Side-chain swaps in a nanobody against a bacterial DUF4258 protein

The target is a bacterial DUF4258 domain-containing protein.

Target sequence: MGMAEENLLTTAVSIEGGTIRLTAERWRHITERHPELSGLRDEVMQAVADPSRLLDGNAGERLAIREVEPGKVIVVAYQEGEPDGFVATAFLRLF

Starting nanobody, numbered sequentially along the chain: DVQLVESGGGLVQPGGSLRLSCAASESIDDDDFTAWYRQGPGEQRELVAVIIADEETFYADSVKGRFTISRDNAKNMVYLLMSNLRPEDTAVYYCNREFDGPWGQGTQVTVSS

Modelled complex:
């Protein structure tokens, strides 16, 4: 099913104005690797929409960073793209 | 807690290159995040480059195309290869696996004729 509808869960508009999709497959992957994110889907998408810091990778890749509460930062790697981008992975970091 | 030690800084002329090293005291094979930061004179510390577990790399606009972050998990090392250095790259460089302290002593890079 890599071609299936990707079972869209939600989207956010990035600070560059692009639509960034989060699919069920990506969310399952993210939460399997990072179980601490299971209740934080909205915070992942908010980091895409309103990051404290944004870094550039290759070919439309971005790393969004946002403090979600004192002592915790959420990090989201996402891809800008046409017609839409997508969330690739996310995790928490303490500070 | 894994301790990180920066090294490889020095004095270099504009246009030159340096490779900074970030040595970990323990294995870093499960970490999703290692980053380089820098702090210039009178400036706040800024995040300049990030590598995450699958060797995805990310850069601040000011260094993109000139700096390359890389990882050697067998040696517990993360590197920052800095090319085409400019005077504004002068700073103490720090590596960290978090977004704030504790910070090591850092390694000084000075770009000057």
């Amino acid at each position: 099913m890599g071609m299936a509808e990707e079972n869209l869960l939600t989207t956010a508009v990035s600070i560059e104005g692009g639509t960034i999709r989060l699919t069920a497959e990506r969310w399952r992957h993210i939460t399997e690797r990072h179980p601490e994110l299971s209740g934080l889907r909205d915070e992942v998408m908010q980091a895409v929409a309103d990051p404290s810091r944004l870094l550039d990778g290759n070919a439309g890749e971005r790393l969004a960073i946002r403090e979600v509460e004192p002592g915790k930062v959420i990090v989201v790697a996402y891809q800008e793209g046409e017609p839409d981008g997508f969330v690739a992975t996310a995790f928490l970091r303490l500070f | 807690d894994v301790q990180l030690v920066e090294s490889g800084g020095g004095l270099v002329q504009p246009g030159g290159s340096l490779r900074l090293s970030c040595a970990a005291s323990e294995s870093i094979d499960d970490d999703d995040f290692t980053a380089w930061y820098r702090q210039g004179p009178g400036e706040q510390r800024e995040l300049v480059a990030v590598i995450i577990a699958d060797e995805e790399t990310f850069y601040a606009d000011s260094v993109k195309g000139r700096f390359t972050i890389s990882r050697d998990n067998a040696k517990n090392m993360v590197y920052l290869l800095m090319s085409n250095l400019r005077p504004e790259d002068t700073a103490v460089y720090y590596c960290n696996r978090e977004f704030d302290g504790p910070w090591g002593q850092g390694t000084q890079v000075t770009v000057s004729s």

All structures and binding changes here are computed predictions, not measurements.

1. The p.Tyr59Lys variant is predicted to bind the target worse, so the starting sequence remains the running best. Tyr59, in CDR2, makes a backbone-to-backbone hydrogen bond with target Asp56, and lysine keeps it. That bond needs no particular side chain, and the contacts leave the loss unexplained.

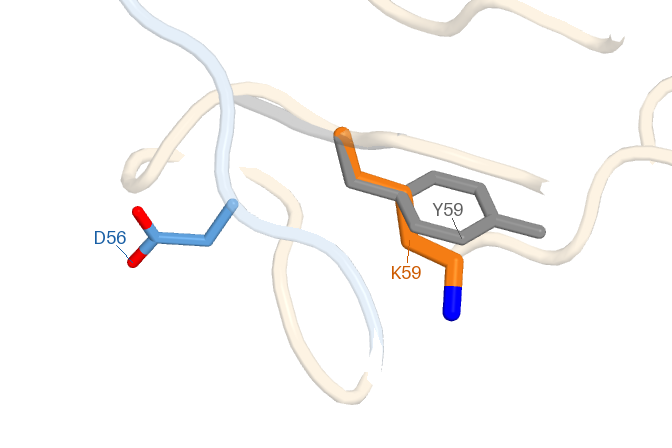
The p.Tyr59Lys swap beside target Asp56, with the old side chain gray, the new one orange and target residues blue. Dashes in these pictures mark polar contacts in a single prediction; a bond that most other predictions lack is treated as absent in the text.

2. When p.Glu98Thr + p.Asp100Glu is introduced into the running best, predicted binding improves, and both CDR3 swaps carry forward. Glu98 grazes target Arg93 and Leu94, while threonine grazes only Leu94. Position 100 rests against target Phe95 with either acid. Such small changes neither account for the gain nor show which swap supplies it.

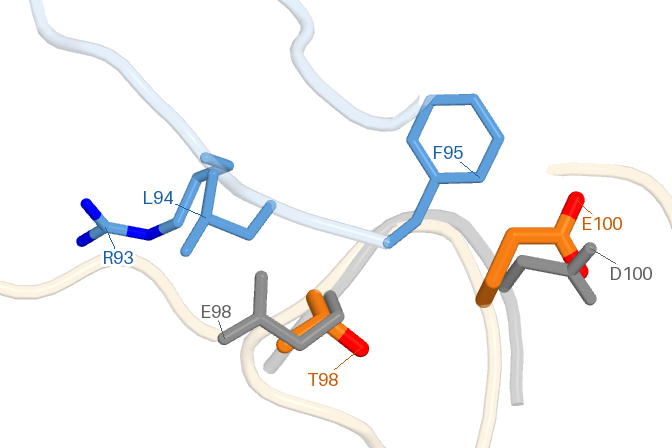
The p.Glu98Thr + p.Asp100Glu swaps with target Arg93, Leu94 and Phe95.

3. The p.Phe58Leu + p.Tyr59Leu pair makes predicted binding far weaker and is dropped. In the running best, Phe58 of CDR2 lies across target Leu55, Asp56, Gly57, Glu61, Arg62 and Leu63, while Tyr59 holds the backbone bond to target Asp56. The variant cannot be placed reliably. Leucine may be a poor substitute for a flat ring on that broad patch, though either swap could be responsible.

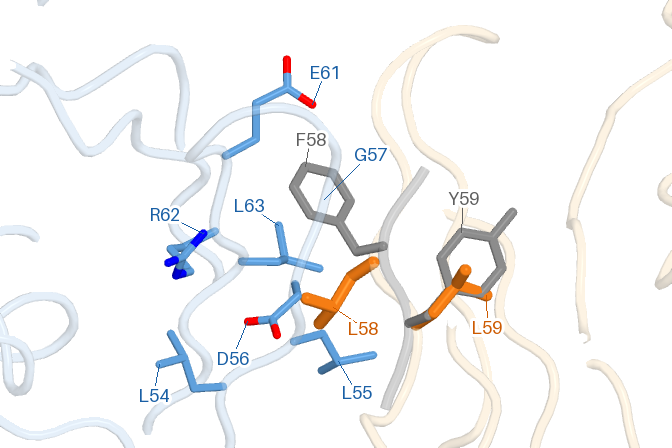
The p.Phe58Leu + p.Tyr59Leu variant laid onto the earlier pose, near target Leu55, Asp56, Glu61 and Leu63.

4. Against the running best, p.Phe33Trp + p.Glu56Asp loses heavily on predicted affinity and is set aside. Phe33, in CDR1, sits against target Phe91 and Arg93, and the larger tryptophan also reaches target Ile65 and Val75. In CDR2, aspartate leaves a negative charge near target Glu61, just as glutamate does. Wider hydrophobic contact evidently does not guarantee a gain, and the two effects cannot be separated here.

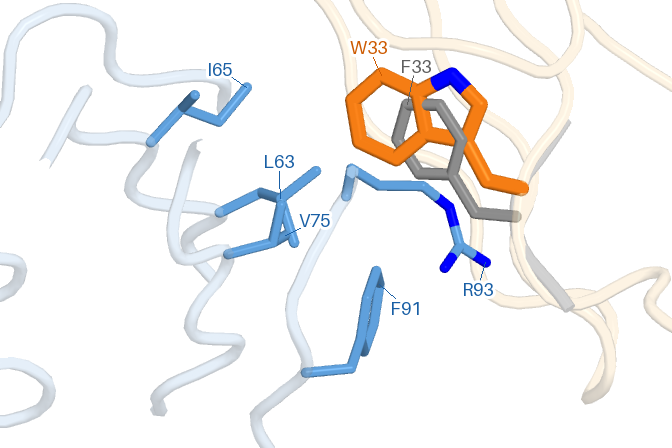
The p.Phe33Trp swap among target Ile65, Val75, Phe91 and Arg93.

5. In the modelled complex, p.Asp31Asn + p.Phe58Tyr binds far less favorably than the running best, which stands. Asp31 of CDR1 brushes target Arg93, whereas asparagine has no persistent partner. Tyr58 covers the same target residues as phenylalanine. Losing a charge near the arginine or adding a hydroxyl to the packed ring could each cost something, but the contacts hardly explain so large a drop.

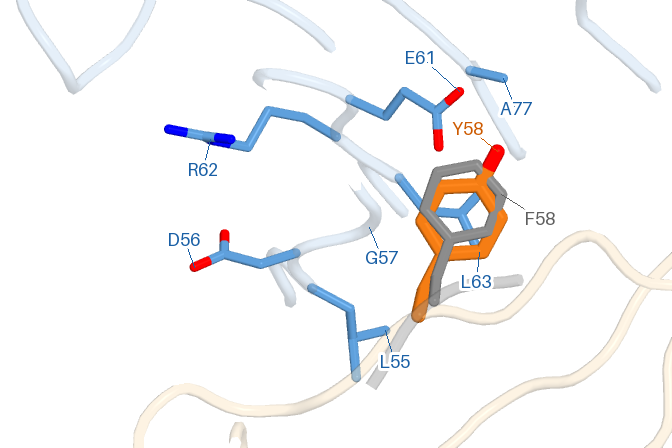
The p.Phe58Tyr swap against target Leu55, Gly57, Glu61 and Leu63.

6. The p.Asp32Trp + p.Tyr59Asn variant is expected to bind much worse and is discarded. In the running best, Asp32 of CDR1 forms a salt bridge with target Arg93, and Tyr59 pairs its backbone with target Asp56. No dependable pose emerges for the variant. Tryptophan cannot make that bridge and adds considerable bulk, but replacing Tyr59 has already proved costly on its own.

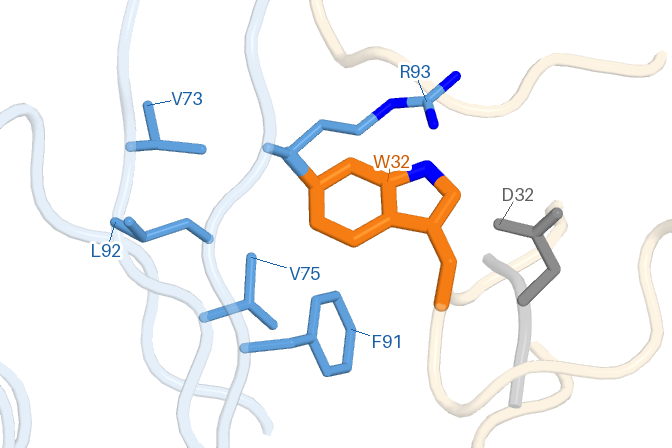
The p.Asp32Trp swap near target Phe91, Leu92 and Arg93.

7. With p.Glu56Arg introduced, predicted binding improves, and this design becomes the running best. Glu56 of the binder sits close to target Glu61, acid against acid. Arginine instead lies along that glutamate and forms a salt bridge with it. Turning repulsion into attraction is the likely reason for the gain, and the swap is tested alone.

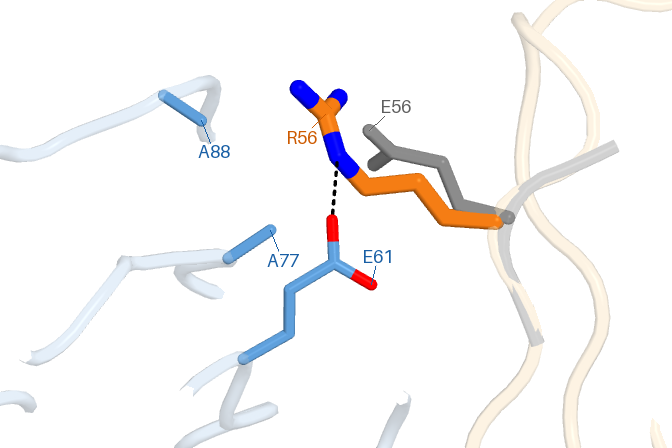
The p.Glu56Arg swap with target Glu61, Ala77 and Ala88.

8. The p.Ile52Ala swap weakens predicted binding, so isoleucine stays. Ile52, in CDR2, leans on target Phe91, which alanine is too short to engage. Binder Asp31 picks up target His34, but binder Phe99 loses its packing against target Val73, Arg93 and Phe95. The isoleucine may therefore help seat the nanobody as well as cover the aromatic ring.

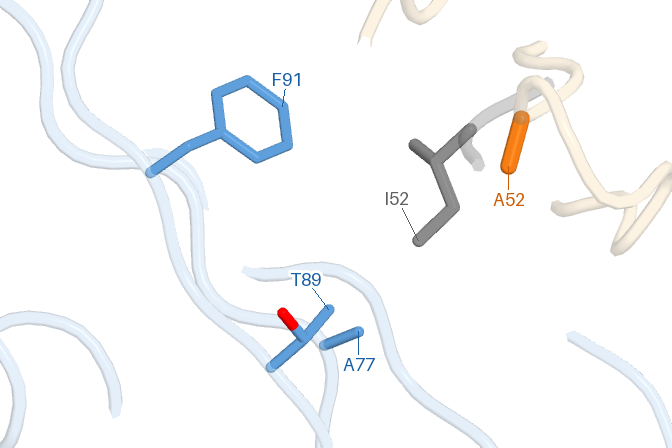
The p.Ile52Ala swap with target Ala77, Thr89 and Phe91.

9. Against the running best, p.Phe58Tyr + p.Thr98His roughly ties on predicted affinity and is not adopted. Tyr58 again keeps the phenylalanine's contacts, and His98 skims target Arg93 as well as Leu94. Binder Arg56 loses its hold on target Glu61, while binder Lys64 gains a salt bridge to target Asp56 and binder Asp31 a hydrogen bond to target His34. These changes may offset one another. Tyrosine at 58 is tolerable in this setting.

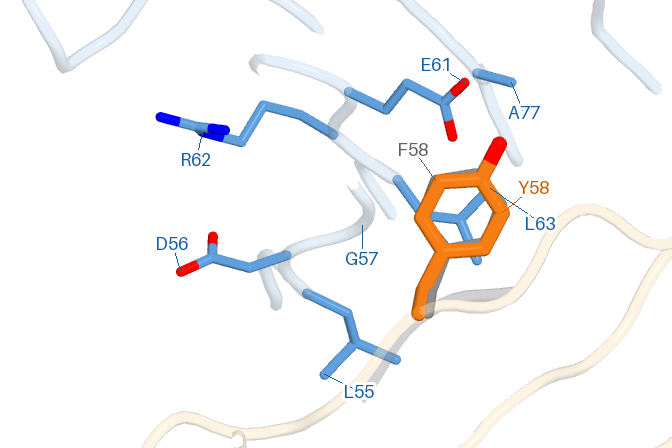
The p.Phe58Tyr swap with target Leu55, Asp56, Glu61 and Leu63.

10. In simulations of the complex, p.Ile52Ser + p.Phe99Ile is predicted to bind far less favorably than the running best, and neither swap is kept. Ser52, like alanine, lets go of target Phe91. Phe99 of CDR3 spans target Ile65, Val73, Val75, Arg93 and Phe95, of which isoleucine retains only Val73 and Phe95. Binder Arg97 also loses its backbone hydrogen bond to target Arg93. Thinner packing at both positions plausibly outweighs a new salt bridge from binder Asp32 to target Arg33.

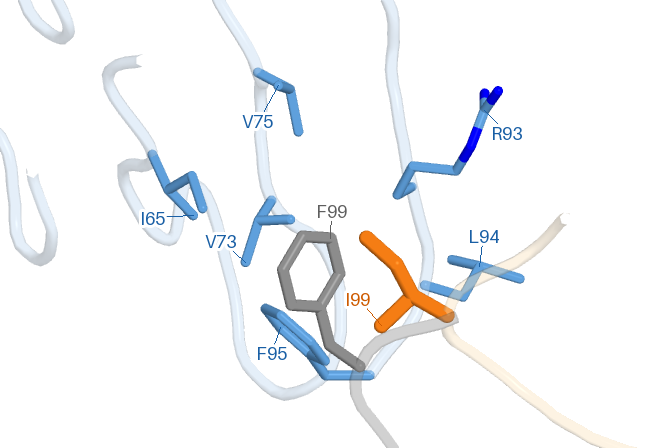
The p.Phe99Ile swap among target Ile65, Val73, Val75, Arg93 and Phe95.

11. The p.Phe33Trp + p.Phe58Tyr variant is expected to bind worse, leaving the running best unchanged. Tryptophan extends position 33 from target Phe91 to Leu63, Ile65, Val75 and Arg93, and Tyr58 keeps the usual footprint. Framework Leu47 gains a backbone hydrogen bond to target Arg53. However, binder Arg56 no longer packs against target Glu61, Arg97 loses its bond to target Arg93, and Phe99 leaves target Val75. Two enlarged rings, both touching target Leu63, may be hard to accommodate together.

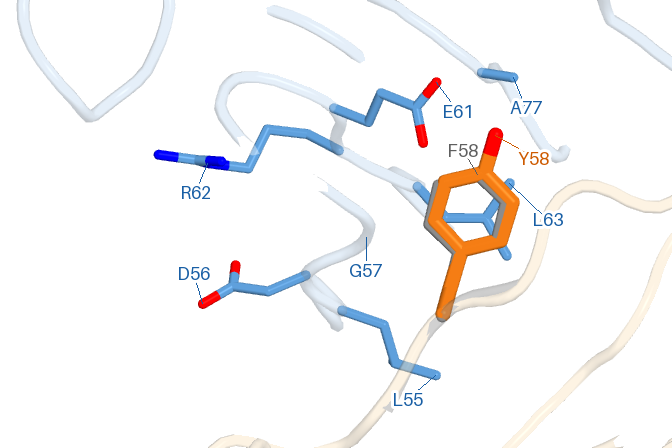
The p.Phe58Tyr swap beside target Gly57, Glu61, Arg62 and Leu63.

12. When p.Phe33Trp + p.Glu55Gly + p.Thr98His + p.Glu100Gly enters the running best, predicted binding improves, and all four swaps carry forward. Trp33 adds target Ile65, Val75 and Arg93 to the Phe91 contact. Position 55 in CDR2 has no lasting contact before or after, His98 loses threonine's light touch on target Leu94, and Gly100 only grazes target Phe95, where glutamate packed. Binder Asp32 gains a salt bridge to target Arg33, while binder Phe99 gives up target Val75 and Arg93. Broader packing or the removal of two acids could help, but no swap is isolated, and Trp33 also appears in two losing designs.

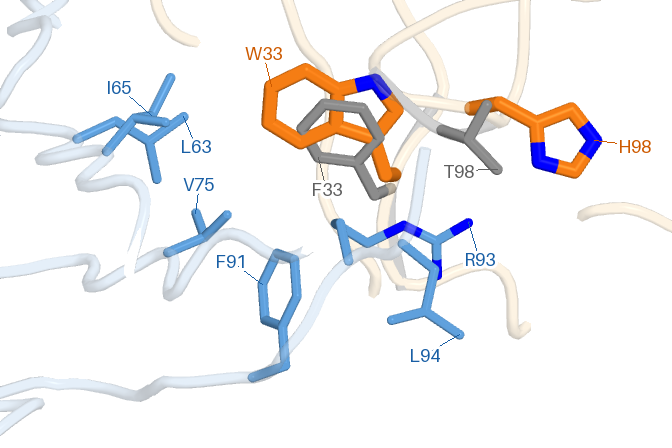
The p.Phe33Trp and p.Thr98His swaps with target Ile65, Val75, Phe91, Arg93 and Leu94.

13. The p.Thr57Tyr + p.Phe58Arg pair makes predicted binding much weaker and is rejected. Thr57 of CDR2 only skims target Asp56, Gly57 and Asn58, beside the extensive patch under Phe58. The variant finds no convincing placement. A flexible, charged arginine seems ill suited to covering target Leu55 and Leu63, although the added bulk at 57 may contribute.

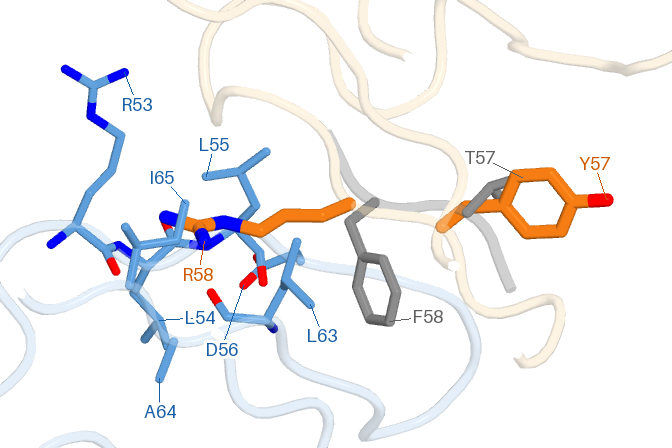
The p.Thr57Tyr + p.Phe58Arg variant laid onto the earlier pose, near target Leu55, Asp56 and Leu63.

14. Against the running best, p.Phe99Leu about ties on predicted affinity, and phenylalanine is retained. Phe99 now contacts target Ile65, Val73 and Phe95; leucine keeps the last two and trades Ile65 for Arg93. With Trp33 already covering target Ile65 and Val75, a hydrophobic side chain without a ring appears sufficient here.

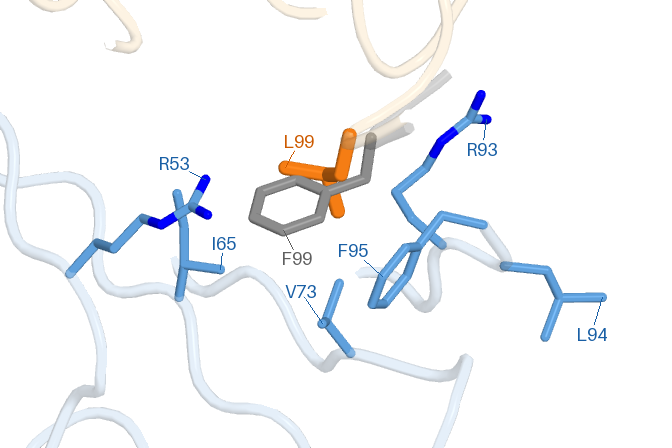
The p.Phe99Leu swap with target Ile65, Val73, Arg93 and Phe95.

15. In the computed complex, p.Phe58Val binds far less favorably than the running best and is dropped. Valine touches most of the same patch but misses target Gly57. Binder Arg56 abandons its salt bridge and packing with target Glu61 for a hydrogen bond to target Gln79, and binder Asp30 loses a backbone bond to target Arg33. New contacts from binder Trp33 to target Leu63 and binder Lys64 to target Gly57 do not compensate. This single swap suggests that the ring's area matters and helps position its neighbors.

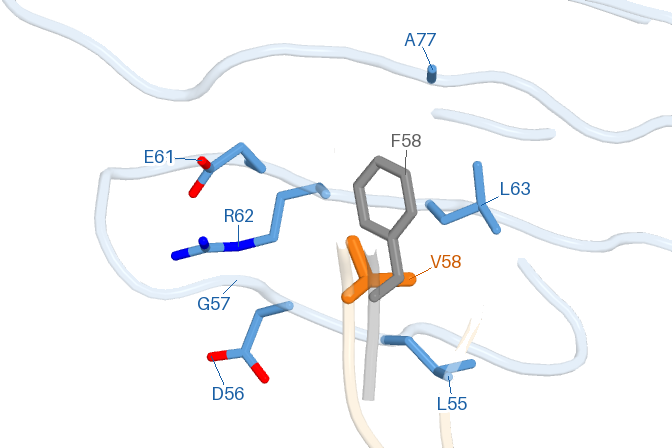
The p.Phe58Val swap against target Leu55, Gly57, Glu61 and Leu63.

16. The p.Ile52Thr variant is predicted to bind worse, so Ile52 remains. Threonine still meets target Phe91, but binder Arg56 stops packing against target Glu61, even as binder Phe99 gains a backbone hydrogen bond with target Leu94. Threonine is branched like isoleucine but smaller and polar. Taken with alanine and serine, this suggests that the site needs nonpolar bulk.

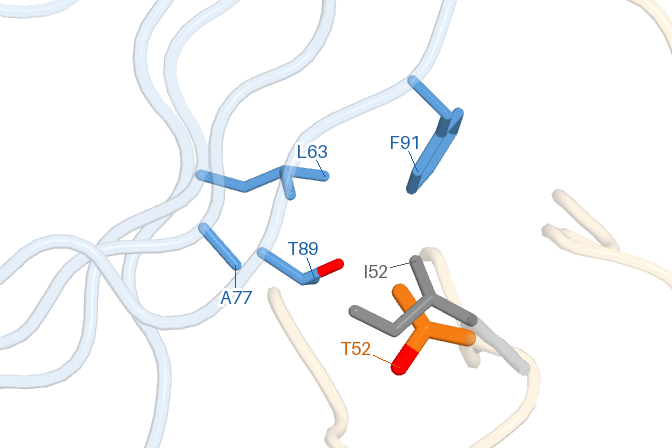
The p.Ile52Thr swap with target Leu63, Thr89 and Phe91.

17. With p.Asp32Gly introduced, predicted binding is essentially unchanged, and the running best stands. Asp32 bridges to target Arg33 and rests on target Phe91, whereas glycine merely brushes target Arg93. Binder Asp30 also loses its backbone bond to target Arg33, while binder Val50 gains target Leu55 and binder Phe99 bonds to the backbone of target Leu94. Either these gains compensate or the salt bridge contributes little.

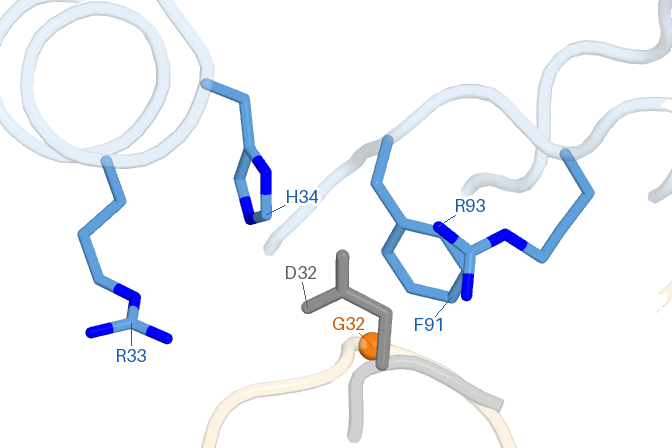
The p.Asp32Gly swap with target Arg33, Phe91 and Arg93.

The best design overall is design 12, which differs from the start by p.Phe33Trp + p.Glu55Gly + p.Glu56Arg + p.Glu98His + p.Asp100Gly. It is predicted to bind far better than the starting nanobody, with a confidently modelled interface.

Final sequence: DVQLVESGGGLVQPGGSLRLSCAASESIDDDDWTAWYRQGPGEQRELVAVIIADGRTFYADSVKGRFTISRDNAKNMVYLLMSNLRPEDTAVYYCNRHFGGPWGQGTQVTVSS

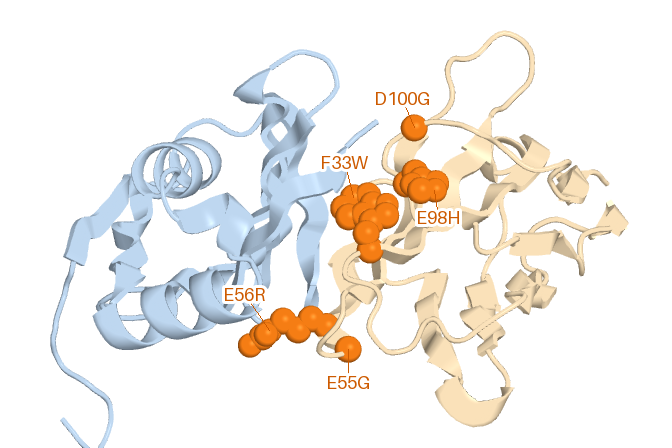
The whole final complex, with the target pale blue, the binder pale orange and side chains that differ from the start as orange spheres.

Against this target, the predictions favor hydrophobic coverage of its strands, with complementary charge alongside. CDR2 gives the clearest requirements: an aromatic ring at 58, preferably phenylalanine, over target Leu55 through Gly57 and Glu61 through Leu63; isoleucine at 52 against target Phe91; and arginine at 56 opposite target Glu61. Tyr59 is worth keeping, although its visible contribution is a backbone bond.

In the final model, binder Trp33 and Phe99 share the surface running from target Ile65, Val73 and Val75 to Phe91, Arg93 and Phe95. Tryptophan is favored only in the right combination, and leucine can serve at 99 beside it. Framework Leu47 and CDR2 Val50 cover target Leu55 and Leu63, framework Lys64 pairs with target Asp56, and CDR3 Arg97 makes a backbone bond to target Arg93, though none of these is varied. Binder position 32 tolerates glycine despite losing its salt bridge.

The predictions argue against an acid facing target Glu61, small or polar side chains at binder position 52, and loss of the ring at 58. They also caution against judging a swap by its own contacts, since added packing at one position can come with losses elsewhere.